Biochemist: The target is acyl carrier protein from Clostridia: MSCADKVKELIAKQLNKPVADITEEKDVKVDLGADSLDVVDMIMSFEDEFGISVPDEEAVNIKTVGDIIKLIDEKASK

The starting nanobody is: EVQLVESGGGLVQAGGSLRLSCVASGISDGLPWMAWYRQPPGNERDWVATIRGDRERYADSVKGRFTVSRDNAKNTLYLQMNSLEPEDTATYYCWDLVNQIWGQGTLVTVSS

In silico complex, binder last:
Amino acid sequence: MSCADKVKELIAKQLNKPVADITEEKDVKVDLGADSLDVVDMIMSFEDEFGISVPDEEAVNIKTVGDIIKLIDEKASK
Amino acid sequence: EVQLVESGGGLVQAGGSLRLSCVASGISDGLPWMAWYRQPPGNERDWVATIRGDRERYADSVKGRFTVSRDNAKNTLYLQMNSLEPEDTATYYCWDLVNQIWGQGTLVTVSS
Repeated sequence: MSCADKVKELIAKQLNKPVADITEEKDVKVDLGADSLDVVDMIMSFEDEFGISVPDEEAVNIKTVGDIIKLIDEKASK
Repeated sequence: EVQLVESGGGLVQAGGSLRLSCVASGISDGLPWMAWYRQPPGNERDWVATIRGDRERYADSVKGRFTVSRDNAKNTLYLQMNSLEPEDTATYYCWDLVNQIWGQGTLVTVSS
């Protein structure tokens, strides 16, 4: 299971949506309906799942599912 | 209009305490993601503390001495600063990371 697959599972769970709806081009707020609390909760879930710390200045630039996957890949590099 | 206003800064002796406030107006989201930064005279702005939901994070230089908190009923972010040192002298800013707004700052001067 790739990092991208796990990220999509976590987003789907947070937003109560089918994982098939969670595609890389989707904006988490505009396309998937996340509010500010959802974004905060998602970031904390990613930090916990991947054992990473996301600085505030990086976290505020997240818009799409693809942005999240790229950031997590960079932080969790194998 | 959306704005953040810091207050509570002032002159304090080393070893003393201050509590800073950051009052948000025009914002109704409960301040889920707020931070304190500080800018020492002639230096860059440094991260101090962040509150994300119920999770707090602190810079190593202030850990154990500073506490960030939030009062949702008053739309206010606080920074309790204890055991102040001259190196804590700076203008302190609050930052709303959701709305991307900075306050105008409140000056804290710690004398020896």

Structural biologist: All the structures and binding effects here are computed, and only experiments could confirm them.

Biochemist: Numbering each chain sequentially, what does E to I at nanobody position 56 do?

Structural biologist: Predicted binding is about the same. Neither side chain at this CDR2 position makes steady contact with the target, which probably explains the tolerance. The starting design remains the parent, the best so far, on which edits are made.

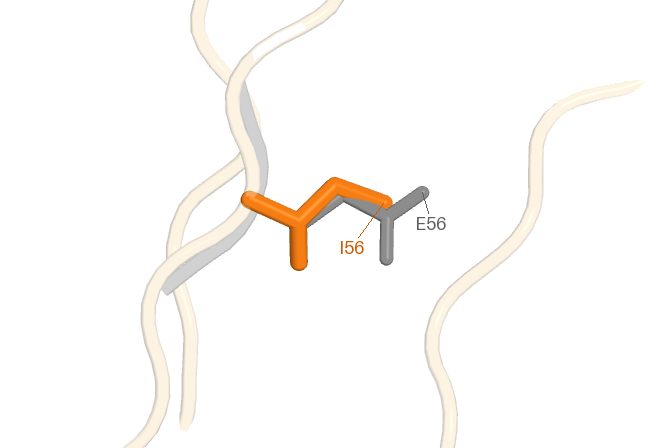
E to I at position 56, old side chain gray and new orange; target residues, blue in close-ups, are too distant to appear. The close-ups each come from a single predicted structure, whose polar contacts are dashed; the text follows the consensus of the predictions, so the two can differ.

Biochemist: What about R to W at position 57?

Structural biologist: That variant is expected to be a weaker binder and is dropped. In CDR2, R57 forms a salt bridge with target E47 and a hydrogen bond to target S53. Tryptophan has no charge to offer the glutamate, a likely cause, though the variant has no reliable pose to inspect.

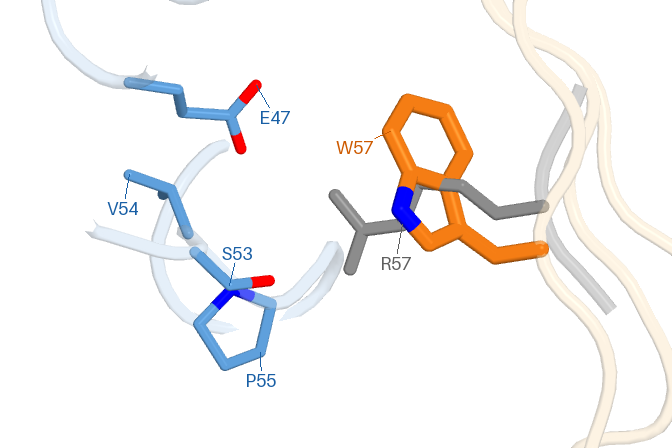
R to W at position 57, with target E47, S53, V54 and P55.

Biochemist: And V to E at position 98?

Structural biologist: It is a predicted loss, so valine stays. V98 in CDR3 rests against target S36, whereas with glutamate the binding mode becomes uncertain. An added negative charge may be unwelcome on this acidic target.

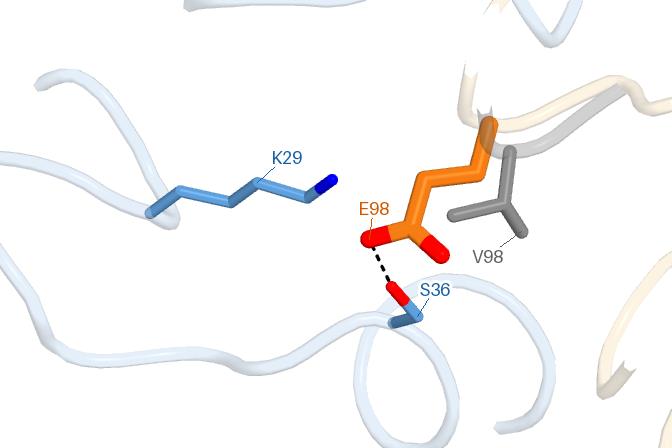
V to E at position 98, with target K29 and S36.

Biochemist: How does D to I at position 29 fare?

Structural biologist: The edit is predicted to be harmless but brings no clear gain, and is not kept. D29 in CDR1 has no lasting target contact, while isoleucine reaches target L37. That extra hydrophobic contact apparently adds little.

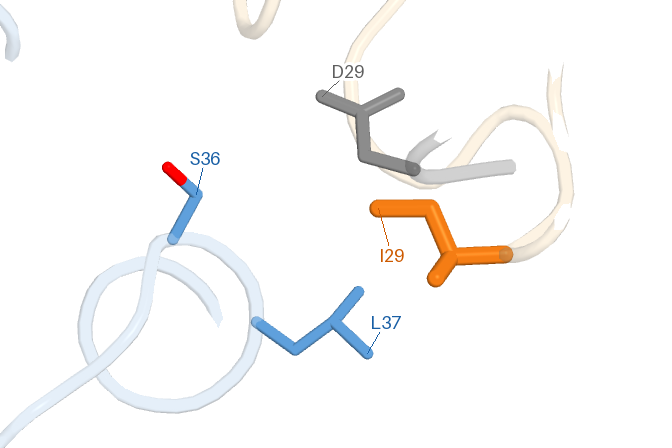
D to I at position 29, with target S36 and L37.

Biochemist: Suppose we combine P to R at position 32, T to I at 50 and R to W at 55?

Structural biologist: Predicted binding is weaker, and the parent stands. In the parent, P32 of CDR1 lies against target L37. In CDR2, T50 hydrogen-bonds to target D56, and R55 touches target M44 and pairs with E47 and D48. Isoleucine and tryptophan cannot reproduce that hydrogen bond and those salt bridges, but the pose is uncertain and no single edit can be blamed.

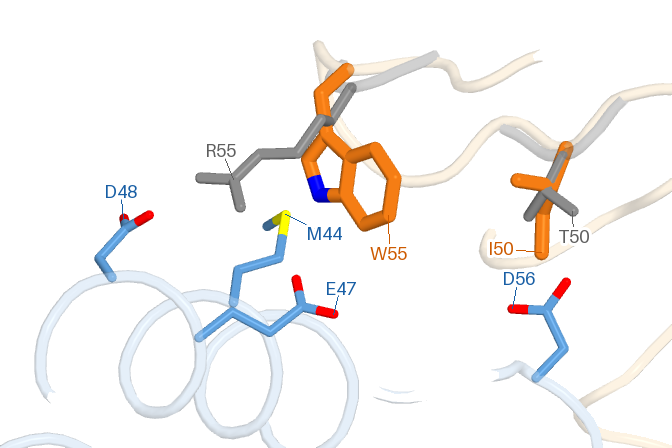
R to W at 55 and T to I at 50, laid onto the parent's pose, with target M44, E47, D48 and D56.

Biochemist: What happens with G to K at position 53?

Structural biologist: This is a predicted gain, and the variant becomes the parent. The CDR2 glycine only grazes target V40. Lysine lays its hydrocarbon stem along target L37 and V40 and forms a salt bridge with D41, which seems well suited to a helix carrying hydrophobic and acidic side chains together.

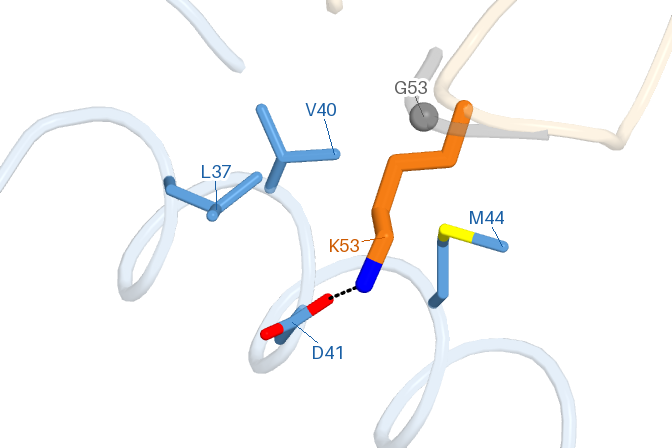
G to K at position 53, with target L37, V40, D41 and M44.

Biochemist: What about G to W at position 30, E to I at 56 and V to Y at 98 together?

Structural biologist: Predicted binding is stronger, and all three enter the parent. W30 in CDR1 only brushes target L37, and I56 still has no steady partner. Where valine met just target S36, Y98 also contacts K29, D35 and V39 and hydrogen-bonds to the A34 backbone. Binder P32 gains contact with target S36 and V40, while binder Y37 loses a hydrogen bond to target E57. Tyrosine makes the most visible difference, but this variant cannot separate the edits.

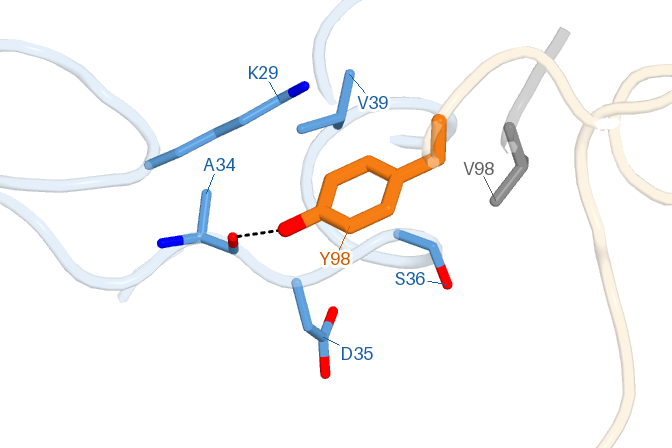
V to Y at position 98, with target K29, A34, D35, S36 and V39.

Biochemist: And W to R at position 33?

Structural biologist: The predicted loss is large, so tryptophan stays. From CDR1, W33 covers target V39, V40, I43, A59 and V60, and both touches and hydrogen-bonds to target D56. With arginine, no dependable pose emerges. The likely problem is a charge replacing a broad ring on a mostly hydrophobic patch.

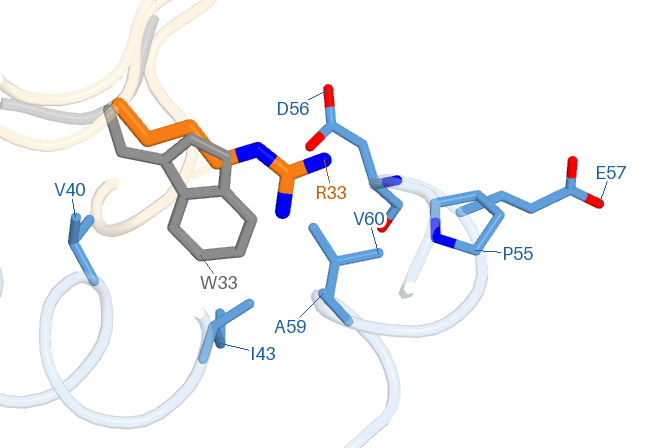
W to R at position 33, laid onto the parent's pose, with target V40, I43, D56, A59 and V60.

Biochemist: What does Y to G at position 98 do?

Structural biologist: It is predicted to be harmful and is not kept. Glycine retains only a faint touch on target S36, giving up the ring's packing and the bond to target A34. Binder P32 also loses target S36 and V40. This suggests tyrosine contributes directly and may help seat CDR1.

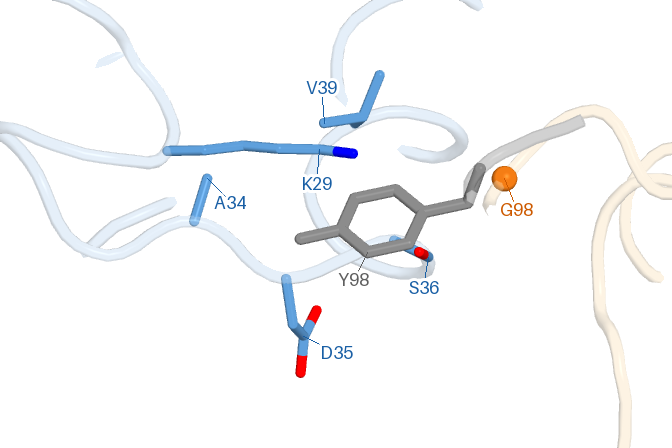
Y to G at position 98, with target K29, A34, D35, S36 and V39.

Biochemist: How about W to R at position 33, R to K at 52 and L to A at 97?

Structural biologist: Predicted binding is far weaker, and the parent is retained. Its R52, in CDR2, pairs with target E47 and D56 and bonds to the V54 backbone, while L97, in CDR3, lies against target D56 and V60. The variant cannot be placed reliably. Arginine at 33 is already a large predicted loss alone, so the other edits' effects are unresolved.

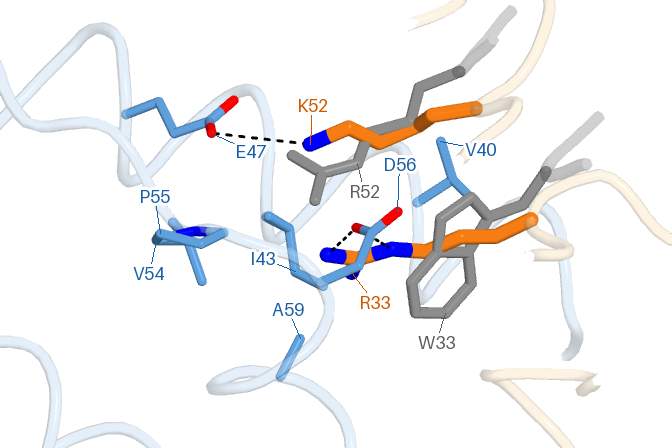
W to R at 33 and R to K at 52, with target V40, I43, E47, V54 and D56.

Biochemist: And K to R at position 53?

Structural biologist: Predicted binding is essentially unchanged, so lysine stays. Arginine keeps the salt bridge to target D41 and the contact with L37, but not V40 or M44. Meanwhile binder R52 picks up target V40, and binder R57 bonds to target S53. Either long, positive side chain seems to serve.

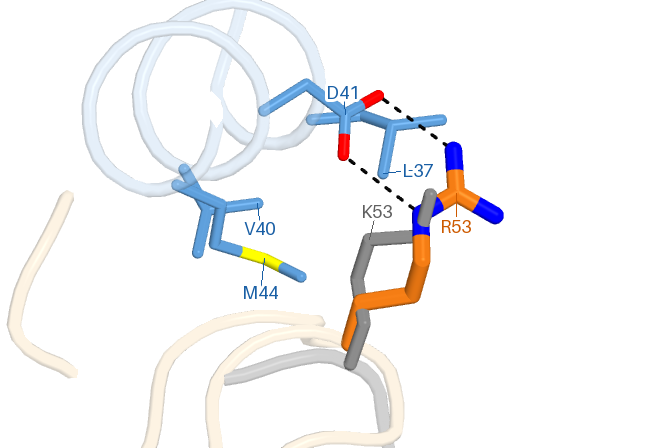
K to R at position 53, with target L37, V40, D41 and M44.

Biochemist: What of T to I at position 50, R to K at 52 and Y to R at 98?

Structural biologist: This is expected to be a far weaker binder and is set aside. It removes the hydroxyl that bonds to target D56, the arginine spanning target E47 and D56, and the ring beside target S36. Any of these could matter, and there is no trustworthy pose to help distinguish them.

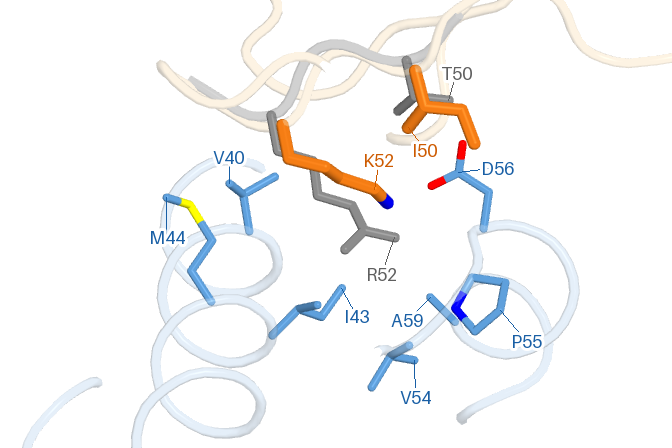
R to K at 52 and T to I at 50, laid onto the parent's pose, with target I43, M44, V54 and D56.

Biochemist: What comes of P to D at position 32?

Structural biologist: A large predicted loss, so proline stays. It sits against target S36, L37 and V40, whereas aspartate keeps only L37. Binder K53 also loses target M44, and binder Y98 loses target D35 and its bond to A34. A carboxylate probably suits this largely nonpolar spot poorly, and proline's rigidity may help position the loop.

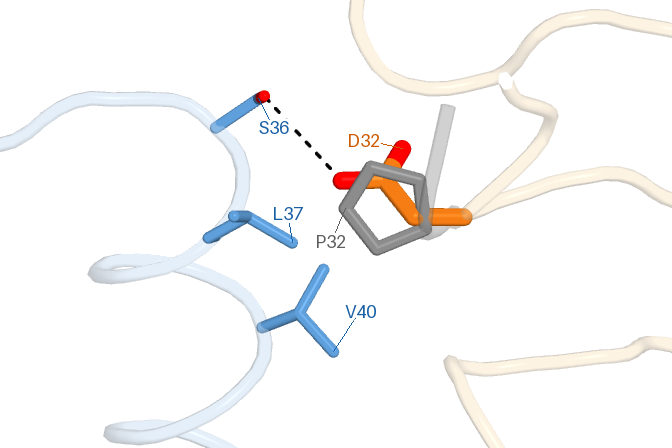
P to D at position 32, with target S36, L37 and V40.

Biochemist: And K to S at position 53?

Structural biologist: Predicted binding is weaker, and lysine is retained. Serine only skims target L37 and M44 and makes no salt bridge to D41. Binder P32 loses target V40, and new contacts from binder R52 and W95 to target V40 and V60, respectively, apparently do not compensate. Like glycine, serine lacks the reach and charge that lysine and arginine share.

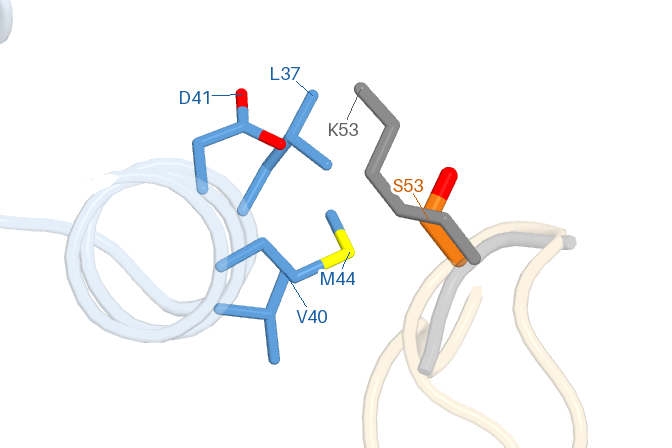
K to S at position 53, with target L37, V40, D41 and M44.

Biochemist: How does L to F at position 97 fare?

Structural biologist: Predicted binding is far stronger, making this the new parent. Leucine touches target D56 and V60, whereas phenylalanine meets V39, A59 and V60. The larger, flat ring plausibly fills the hydrophobic patch better alongside binder W33, which gives up target V60. Binder R52 also gains target V40 and M44, and binder R57 bonds to target S53.

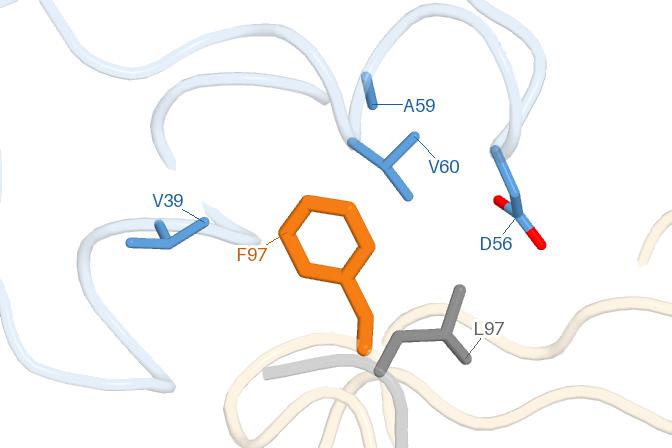
L to F at position 97, with target V39, D56, A59 and V60.

Biochemist: What about R to Y at position 52, R to N at 57 and Y to A at 98?

Structural biologist: Together they are predicted to be very harmful, and none is kept. Both arginines form salt bridges with target E47 that neutral replacements cannot make, and alanine lacks tyrosine's ring and hydroxyl. These are plausible causes, but the variant's placement is uncertain and the edits are not separated.

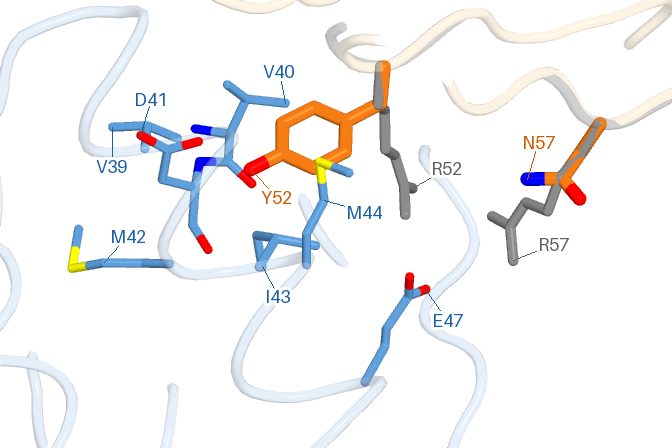
R to Y at 52 and R to N at 57, laid onto the parent's pose, with target V40, I43, M44 and E47.

Biochemist: What does W to R at position 33 do in this parent?

Structural biologist: Again the predicted loss is large, and the edit is discarded. The ring over target V39, V40, I43 and A59 is gone, and no convincing pose remains. Binder F97 apparently cannot stand in for it.

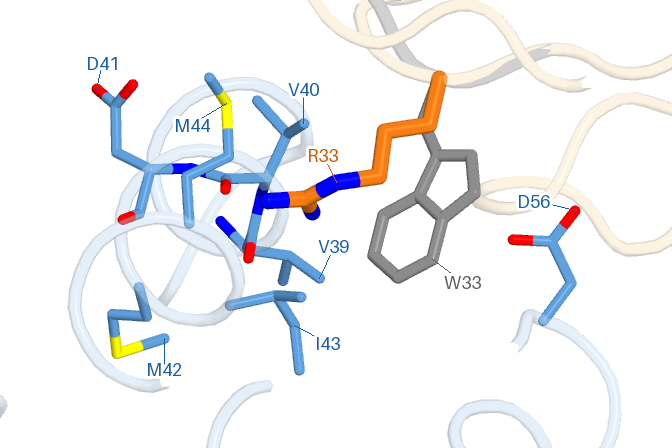
W to R at position 33, laid onto the parent's pose, with target V39, V40, I43 and D56.

Biochemist: And W to R at position 33 with K to G at 53 and Y to I at 98?

Structural biologist: The variant is expected to bind far more weakly, so the parent holds. Besides the tryptophan, it removes the charge facing target D41 and the tyrosine bonded to target A34, and its pose is unreliable. The edit at 33 could suffice, so this says little about isoleucine at 98.

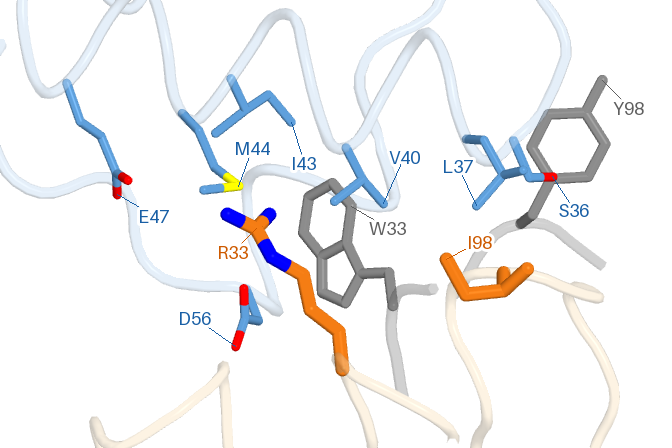
W to R at 33 and Y to I at 98, with target S36, L37, V40, I43 and D56.

Biochemist: How about R to K at position 52, R to Q at 55 and Y to E at 98?

Structural biologist: Predicted binding is far weaker, and these edits are dropped. K52 keeps target M44 and E47 but loses V40, V54 and D56. Q55 still touches target M44, without the salt bridges to E47 and D48, and E98 contacts only target S36. Binder Y37 gains a bond to target D56, but binder P32 and W33 lose some packing. Reduced positive charge and lost packing probably both contribute, in unknown shares.

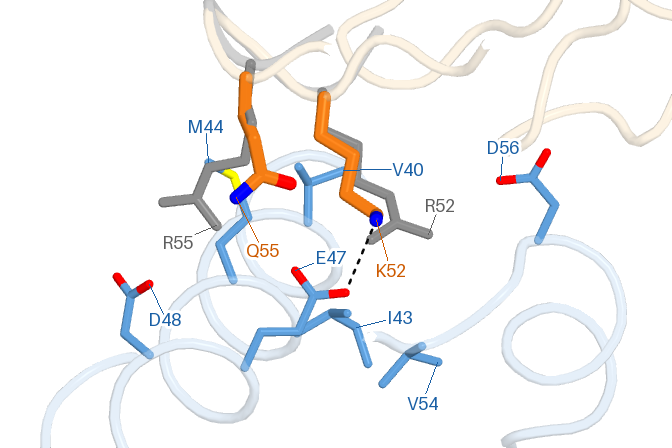
R to K at 52 and R to Q at 55, with target M44, E47, D48, V54 and D56.

Biochemist: Which design is best overall?

Structural biologist: The one carrying G to W at position 30, G to K at 53, E to I at 56, L to F at 97 and V to Y at 98. It has a confidently modelled interface and is expected to be a far stronger binder than the start.

Its sequence is: EVQLVESGGGLVQAGGSLRLSCVASGISDWLPWMAWYRQPPGNERDWVATIRKDRIRYADSVKGRFTVSRDNAKNTLYLQMNSLEPEDTATYYCWDFYNQIWGQGTLVTVSS

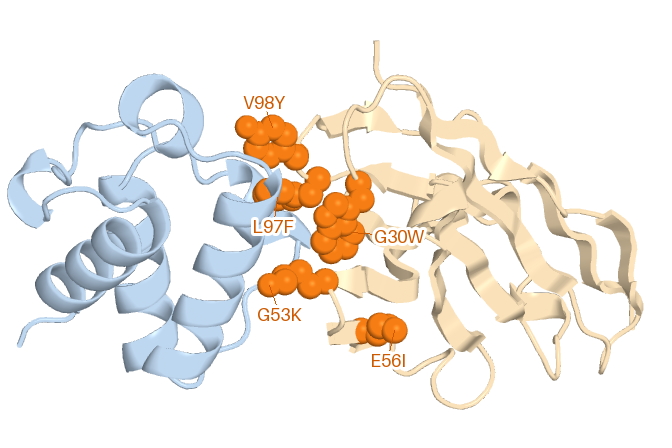
The final complex, target pale blue and binder pale orange, with side chains that differ from the start as orange spheres.

Biochemist: So what does this target want from a binder?

Structural biologist: The predictions favor aromatic packing bordered by positive charge. Binder W33 and F97 cover the hydrophobic patch of target V39, V40, I43, A59 and V60. Binder P32 fits against target L37 and V40, and Y98 adds a ring and a hydrogen bond around target A34 to S36.

In CDR2, they favor lysine or arginine at 53 for target D41, and arginine at 57 for target E47. Binder R52, R55 and the hydroxyl of T50 engage target E47, D48 and D56 between them, though their importance rests on combined edits. Binder positions 29 and 56 tolerate isoleucine without clear benefit, and W30's contribution is unresolved.

The changes to avoid are an acid at 32 or 98, a very small side chain at 53 or 98, and stripping charge from CDR2. Even on this acidic target, positive charge needs the appropriate site: arginine in place of W33 is consistently a large predicted loss.